Side-chain requirements for a minibinder against a tail assembly chaperone

The target is a tail assembly chaperone, or possibly one domain of it. Its site is largely helical, with hydrophobic side chains interspersed with polar and charged ones.

Target sequence: MTNILTFDDLMAEVEETYKAIPFQGPTGEVFNLRALVLLPRHERKAILDAVKIVNDGESDADSQEDAIDAVLLAVADNANGFSAVLDALPLAAKAKLIKAWSEATQAPEA

Starting binder, 68 residues: SSEPERKFFAVIFSLDPSKEDEIIRAHEELMASDLHSDEEKEIFHLHYLIGLNAVRLLRREQEAAAGQ

Modelled complex:
């Protein structure tokens, strides 16, 4: 047995602690929507930039929905496949998905 | 979890378009508290911006349905 902590072992431990919420798309493919704490800093920064612009200035509904899509694509474990799923979701469904994702993956207890 | 944290997430999880001001105030209280690290506050702030955008979009949808 080695005593080296591997990248995969570490990621498996943190992914068990901060569980993603699974979402099954229309083809049966499952996308895991990750907790924000598991994203690398640069991806969290990209989300911040996307939603801050929409919230700080005058925006329209298309820009607000683009920001929702950007968040969902950033947290999904397969952004390319998930893009097609988002294209098929009506706005009301995207809002419900954001709520479920946020609820399931909120920051850990202090 | 802290009281400001629980209050913030309770109000934002509702995604209630009528509670935008309450969401803003709960977020301000959470950010002003000394109970959380900068890293924790970064995560709270991201959830706030995401939720606020969703609330504002849902408000637009409700107003369009009611006015049309």

All structures and outcomes here are computed by modelling the complex, and none has been confirmed by experiment. The binder's third helix supplies most of the interface, running from target Leu36 and Arg44, past Ile98 and Trp101, to the loop at Ser59 and Asp60. Its first helix and the following loop meet the target between Lys99 and Gln106. Each step mutates the reference, meaning the best design so far, and is compared with it.

1. Leu15→Asp changes a binder loop residue that rests against target Lys99. The variant comes out behind in the prediction, and leucine stays. No reliable binding arrangement emerges. Although aspartate could in principle pair with lysine, a nonpolar contact with the lysine's hydrocarbon stem may be more useful here.

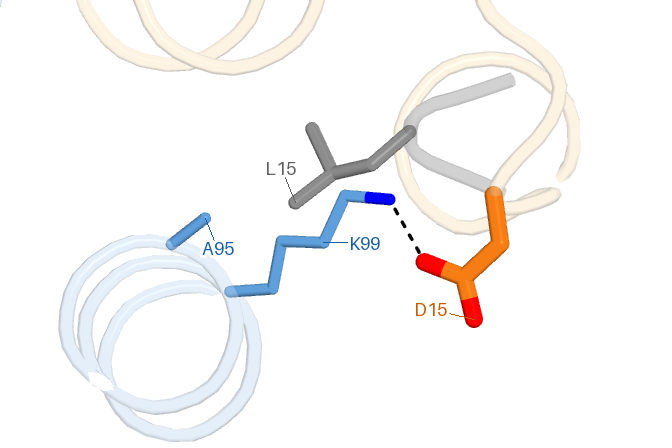
Leu15→Asp beside target Ala95 and Lys99, with the old side chain in gray, the new one in orange and target residues in blue. Only one of the repeated predictions is pictured each time, with dashes for its possible hydrogen bonds; only those that persist from model to model count as bonds in the text.

2. His45→Tyr replaces a residue of the binder's third helix that only grazes target Leu48. This design comes out far ahead in the prediction and becomes the reference. Tyr45 now lies against Leu48, probably because the larger ring covers the leucine better. Elsewhere, binder Arg60 gains a hydrogen bond to the backbone of target Asp60, while binder Glu42 loses its salt bridge to target Arg44 and binder Leu46 leaves target Ile47.

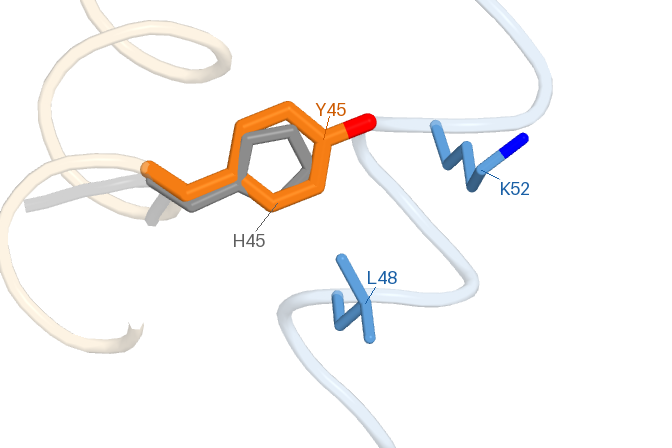
His45→Tyr with target Leu48 and Lys52.

3. Phe13→Thr/Leu46→Tyr/Leu49→Gln/Asn53→Glu alters both contacting helices. Phe13 meets target Lys99, Ser102, Glu103 and Gln106; Leu46 meets Leu36, Arg44 and Leu48; Leu49 meets Val51, Lys52 and Asn55; and Asn53 touches Val54 and hydrogen-bonds to Gln64. The prediction puts the combination far behind. Tyr46 keeps the same partners, but Thr13 loses target Gln106, Gln49 trades Val51 for Leu48, and Glu53 reaches Ile68 while giving up the bonds to Gln64. Lost packing and lost hydrogen bonds may both contribute.

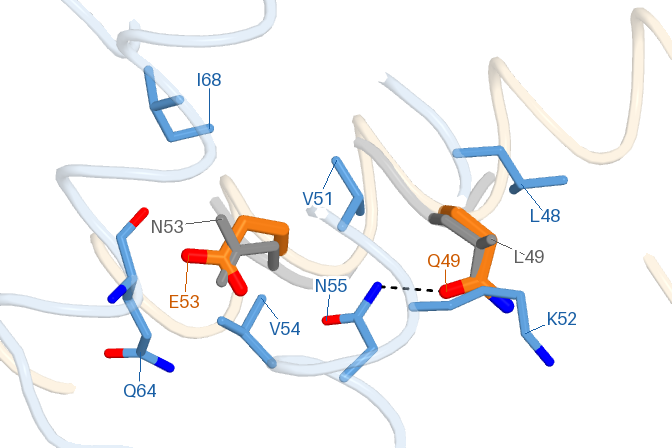
Asn53→Glu and Leu49→Gln among target Leu48, Val51, Asn55, Gln64 and Ile68.

4. Phe13→Tyr adds a hydroxyl to a binder residue that lies on target Ser102, Glu103 and Gln106 and makes a backbone hydrogen bond to Lys99. It comes out far behind in the prediction, so the reference is unchanged. The complex cannot be modelled with confidence, leaving the cost of so small an addition unexplained.

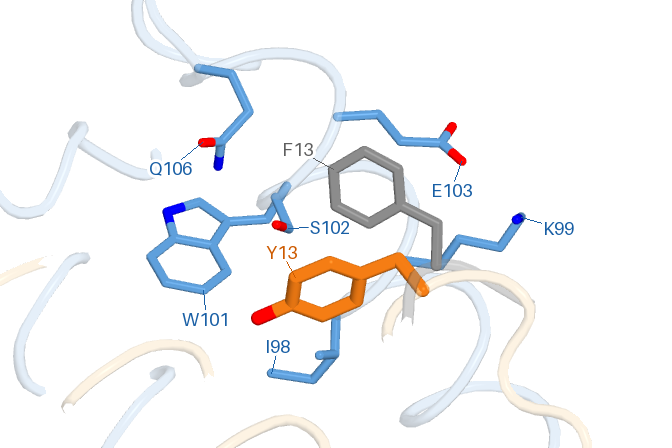
Phe13→Tyr near target Lys99, Ser102, Glu103 and Gln106.

5. Ala54→Leu enlarges a binder side chain that scarcely reaches target Ile68. The two designs come out about level in the prediction, and the mutation is not adopted. Leu54 contacts target Ile68, Ala95 and Ile98, which suggests room for a larger nonpolar group. Binder Phe13 meanwhile loses target Gln106, perhaps offsetting the gain.

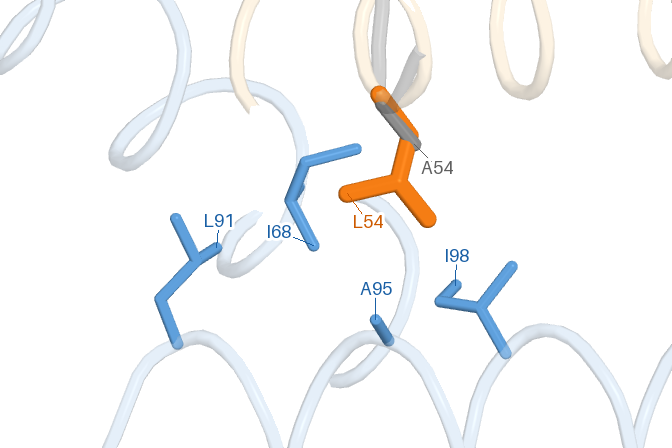
Ala54→Leu with target Ile68, Leu91, Ala95 and Ile98.

6. Ser1→Ile/Leu15→Ile/Leu57→Val/Arg60→Val introduces β-branched residues. Ser1 has no lasting partner, Leu15 touches target Ala95 and Lys99, and Leu57 touches Ala61, Gln64, Glu65 and Leu91, while Arg60 hydrogen-bonds to target Ser59, Asp60 and Gln64. In the prediction this set falls far behind, and its placement is uncertain. Valine cannot reproduce arginine's side-chain bonds and suits a helix less well than leucine, either of which could matter.

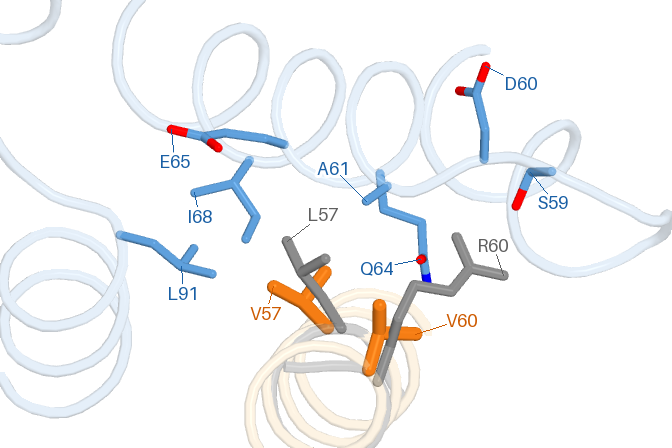
Leu57→Val and Arg60→Val laid onto the earlier design's pose, near target Ser59, Asp60, Gln64 and Leu91.

7. Arg60→Met changes only the binder arginine, which bonds to target Gln64 and the backbone of Ser59 and Asp60. The variant comes out far behind in the prediction. The binder adopts a different pose, with Met60 against target Val37. Methionine offers length but no side-chain hydrogen-bond donors, so the arginine's polar contacts probably help set the binder's orientation.

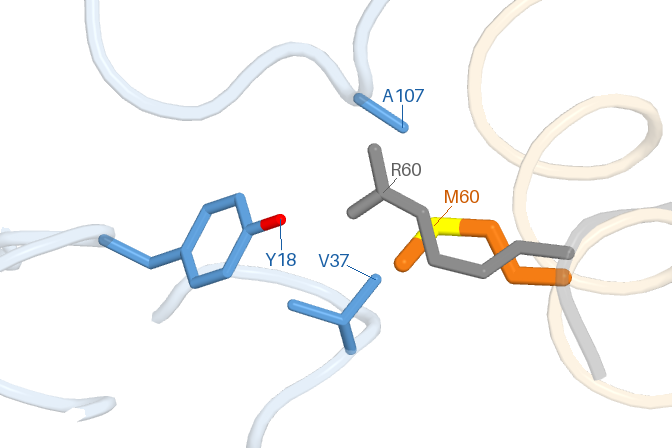
Arg60→Met, with the old binder laid onto the new pose, near target Tyr18, Val37 and Ala107.

8. Phe13→Tyr/Tyr45→Arg/Leu46→Ile/His47→Tyr changes the ring beside target Ser102 and three consecutive binder residues. Tyr45 covers target Leu48, Leu46 touches Leu36, Arg44 and Leu48, and His47 sits among Leu36, Trp101, Ser102 and Gln106. The result lies far behind in the prediction, with no dependable structure. Phe13→Tyr alone has a similar effect on this reference, so little can be inferred about the other mutations.

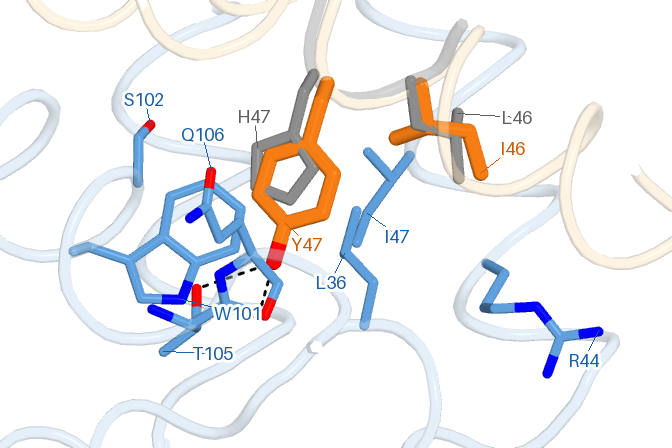
His47→Tyr and Leu46→Ile with target Leu36, Arg44, Trp101 and Ser102.

9. Leu15→Val/Ile43→Tyr/Leu52→Ile/Arg56→Leu affects separate parts of the interface. Leu15 contacts target Ala95 and Lys99, and Ile43 contacts Leu36 and Val37; target Asn55 is brushed by Leu52 and hydrogen-bonded by Arg56. The prediction leaves this design far behind and does not settle on a pose. Crowding at binder position 43 and loss of the arginine's bonds are plausible causes that cannot be separated.

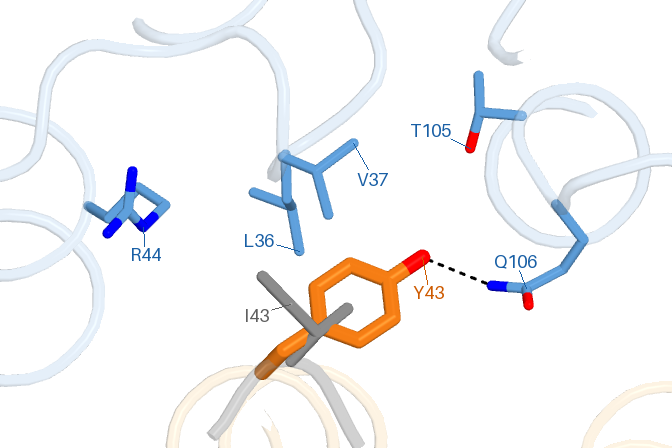
Ile43→Tyr near target Leu36, Val37 and Arg44.

10. Ser1→Asn/Glu5→Arg/Ile50→Phe/Leu57→Glu combines peripheral and central mutations. Ser1 makes no steady contact and Glu5 skims target Gln106, whereas Ile50 nestles among target Val71, Ile98 and Trp101, and Leu57 lies by Glu65 and Leu91. The variant comes out far behind in the prediction. No trustworthy complex results, but phenylalanine may be too bulky at position 50, and Glu57 may be repelled by target Glu65.

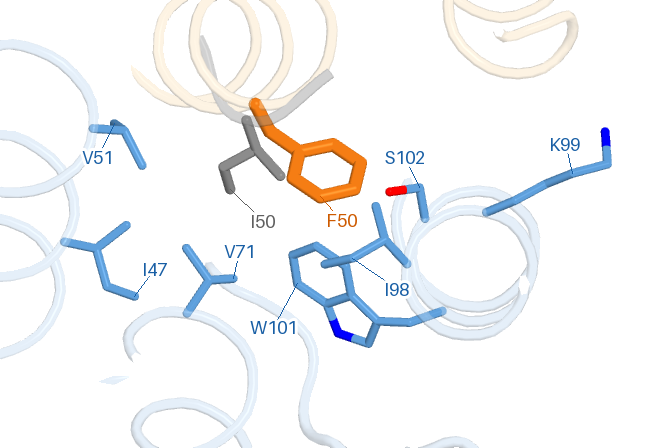
Ile50→Phe laid onto the earlier design's pose, among target Ile47, Val71, Ile98 and Trp101.

11. Phe9→Tyr/Leu46→Val/Ile50→Phe/Leu57→Gln changes the binder ring on target Gln106, along with the aliphatic residues facing target Leu36, Val71 and Leu91, respectively. Together they come out far behind in the prediction, and the binding geometry is unresolved. Both this step and the previous one enlarge position 50 and make 57 polar, which casts suspicion on those changes without isolating either.

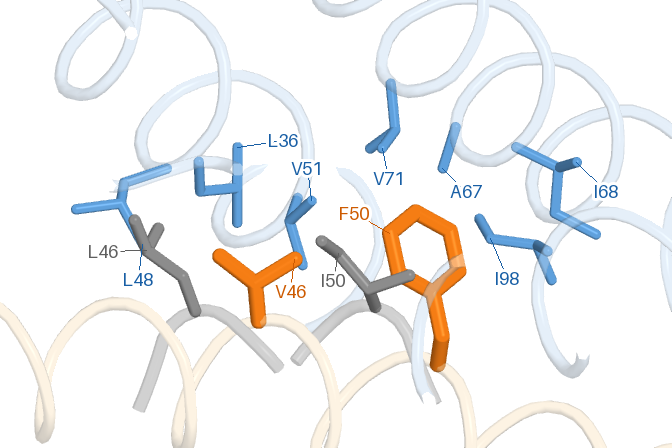
Ile50→Phe and Leu46→Val with target Leu36, Leu48, Val71 and Ile98.

12. Leu46→Asn puts a polar residue of similar size where the binder meets target Leu36, Arg44 and Leu48. The prediction places it far behind. Asn46 retains only Leu48. Binder Ile43 and His47 both lose target Leu36, and binder Tyr45 loses Leu48, although Ile50 gains it. A hydrophobic residue at 46 thus appears to keep its neighbours seated as well.

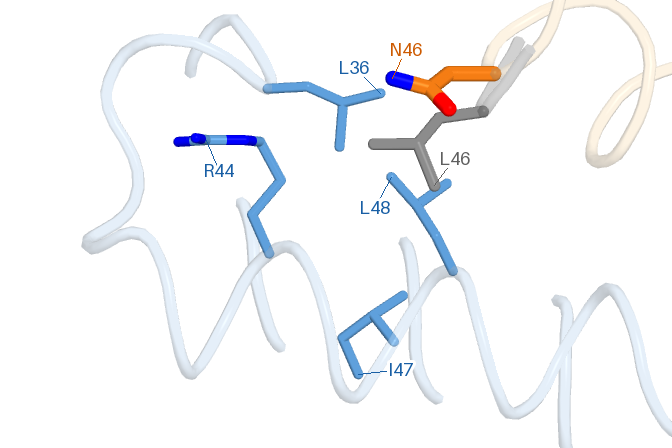
Leu46→Asn beside target Leu36, Arg44, Ile47 and Leu48.

13. Leu58→Met exchanges the binder leucine on target Ala95 for an unbranched, more flexible side chain. It comes out far behind in the prediction, and leucine is retained. The binder has no well-defined placement, so contacts offer no explanation for this sensitivity to a conservative mutation.

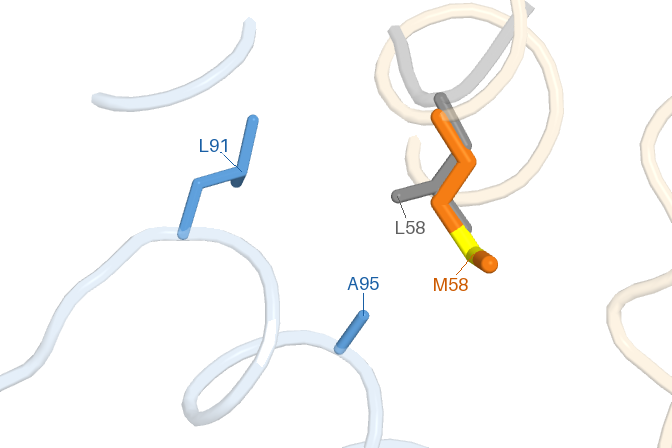
Leu58→Met with target Leu91 and Ala95.

14. Pro4→Val/Phe13→Tyr/Leu46→Ile/Ala54→Leu joins one new mutation to three already seen. Pro4 has no regular target partner, Phe13 lies along target Lys99 to Gln106, Leu46 touches Leu36, Arg44 and Leu48, and Ala54 just reaches Ile68. The combination comes out ahead in the prediction, and all four mutations enter the reference. Val4 makes no steady contact, Tyr13 meets target Ile98 and Ser102 while keeping the bond to Lys99, Ile46 preserves leucine's partners, and Leu54 spans target Ile68, Ala95 and Ile98. Since Tyr13 alone is far behind and Leu54 alone is level, their effects seem to depend on context, and no single mutation can take the credit.

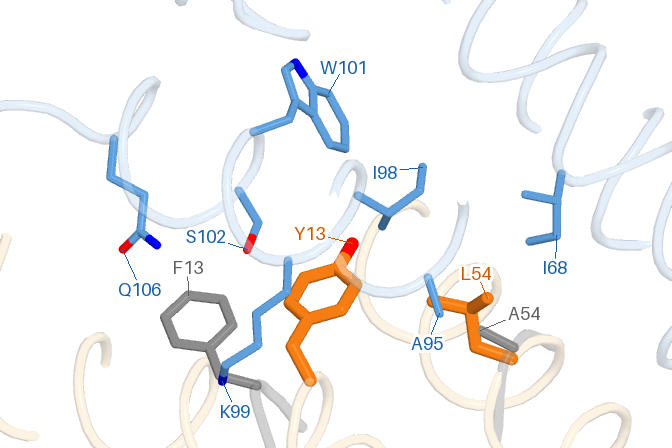
Phe13→Tyr and Ala54→Leu among target Ile68, Ala95, Ile98, Lys99 and Ser102.

15. Phe9→Tyr adds a hydroxyl to the binder ring resting on target Gln106. The prediction is essentially unchanged, and Phe9 stays. Tyr9 makes the same contact, suggesting that the ring does the work and the hydroxyl adds little.

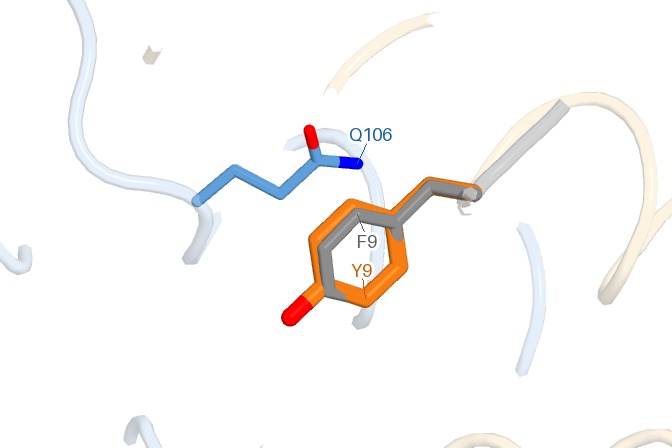
Phe9→Tyr beside target Gln106.

16. Glu42→Lys/Ile46→Gln/Leu54→Phe/Leu57→Ile runs along the binder's third helix. Glu42 now has no stable partner; Ile46 touches target Leu36, Arg44 and Leu48; Leu54 touches Ile68, Ala95 and Ile98; and Leu57 touches Ala61, Gln64, Glu65 and Leu91. This variant comes out far behind in the prediction. Phe54 adds target Leu91 and Lys94, but Ile57 loses Ala61, and both Gln46 and binder Ile43 lose Leu36. The resemblance to step 12 suggests that polarity at 46 is part of the cost.

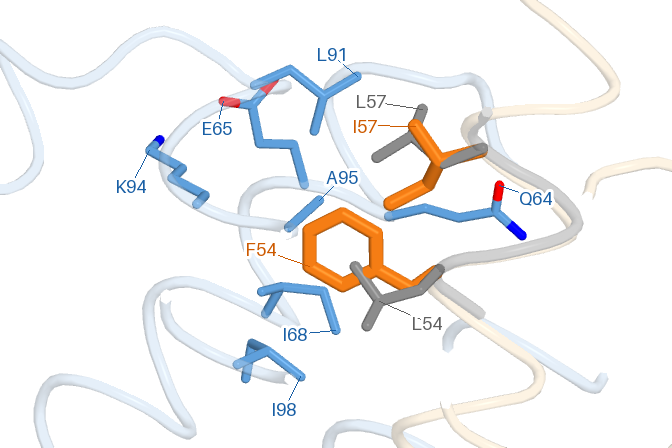
Leu54→Phe and Leu57→Ile with target Gln64, Ile68, Leu91, Lys94 and Ile98.

17. Phe9→Ser/Ile50→Val/Leu54→Phe/Arg60→Thr enlarges the binder residue on target Ile68 and shortens those on target Gln106, Trp101 and the Ser59 loop. The prediction ranks it far behind. Ser9 hydrogen-bonds to Gln106 and Phe54 again spreads its contacts, but Val50 loses Trp101 and Thr60 forms none of arginine's bonds. The shortened side chains probably contribute. Phe54 may also, since both variants carrying it lose a hydrogen bond from binder Asn53 to target Gln64.

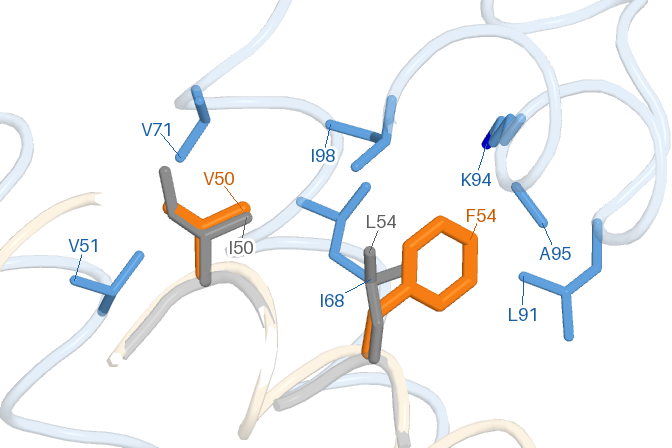
Leu54→Phe and Ile50→Val with target Ile68, Val71, Leu91 and Ile98.

18. Gly51→Phe places a large ring at a third-helix position with no consistent target contact. The design comes out ahead in the prediction and becomes the reference. Phe51 lies against target Ile98, Lys99 and Ser102. Binder Tyr13 leaves Ile98, exchanges its bond to Lys99 for packing, and gains hydrogen bonds to Ser102. The ring probably fills space that glycine leaves open, and replacing glycine may also steady the helix.

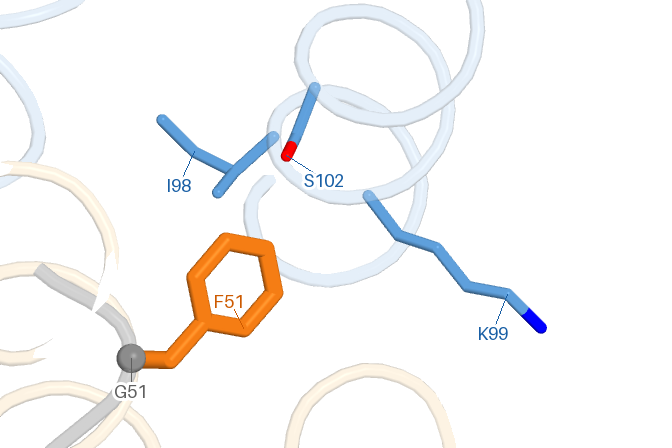
Gly51→Phe with target Ile98, Lys99 and Ser102.

The best design overall carries Pro4→Val/Phe13→Tyr/His45→Tyr/Leu46→Ile/Gly51→Phe/Ala54→Leu. It comes out far ahead of the start in the prediction, with a confidently modelled interface.

Final sequence: SSEVERKFFAVIYSLDPSKEDEIIRAHEELMASDLHSDEEKEIFYIHYLIFLNLVRLLRREQEAAAGQ

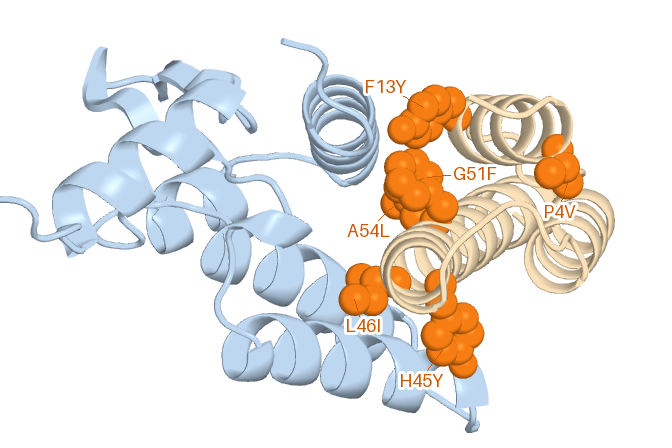
The whole final complex, with the target in pale blue, the binder in pale orange and side chains that differ from the start as orange spheres.

Against this target, the predictions favor a binder helix with a long hydrophobic face. The clearest gains come from tyrosine at 45, over target Leu48, and phenylalanine at 51, against target Ile98, Lys99 and Ser102. The face also includes binder Ile43 and leucine or isoleucine at 46 near target Leu36, His47 and Ile50 near target Trp101, and Leu57 and Leu58 near target Leu91. Leucine is accommodated at 54, either phenylalanine or tyrosine serves at 9, and tyrosine at 13 is supported only alongside the other mutations of step 14.

The predictions also favor keeping polar anchors, most clearly binder Arg60 at the target's Ser59–Asp60 loop and, less directly, binder Asn53 and Arg56 at target Gln64 and Asn55. They argue against a polar amide at 46, aspartate at 15, methionine at 58 and loss of the arginine at 60. Resizing Ile50 or making position 57 polar also looks unfavorable, although that evidence comes only from combined mutations.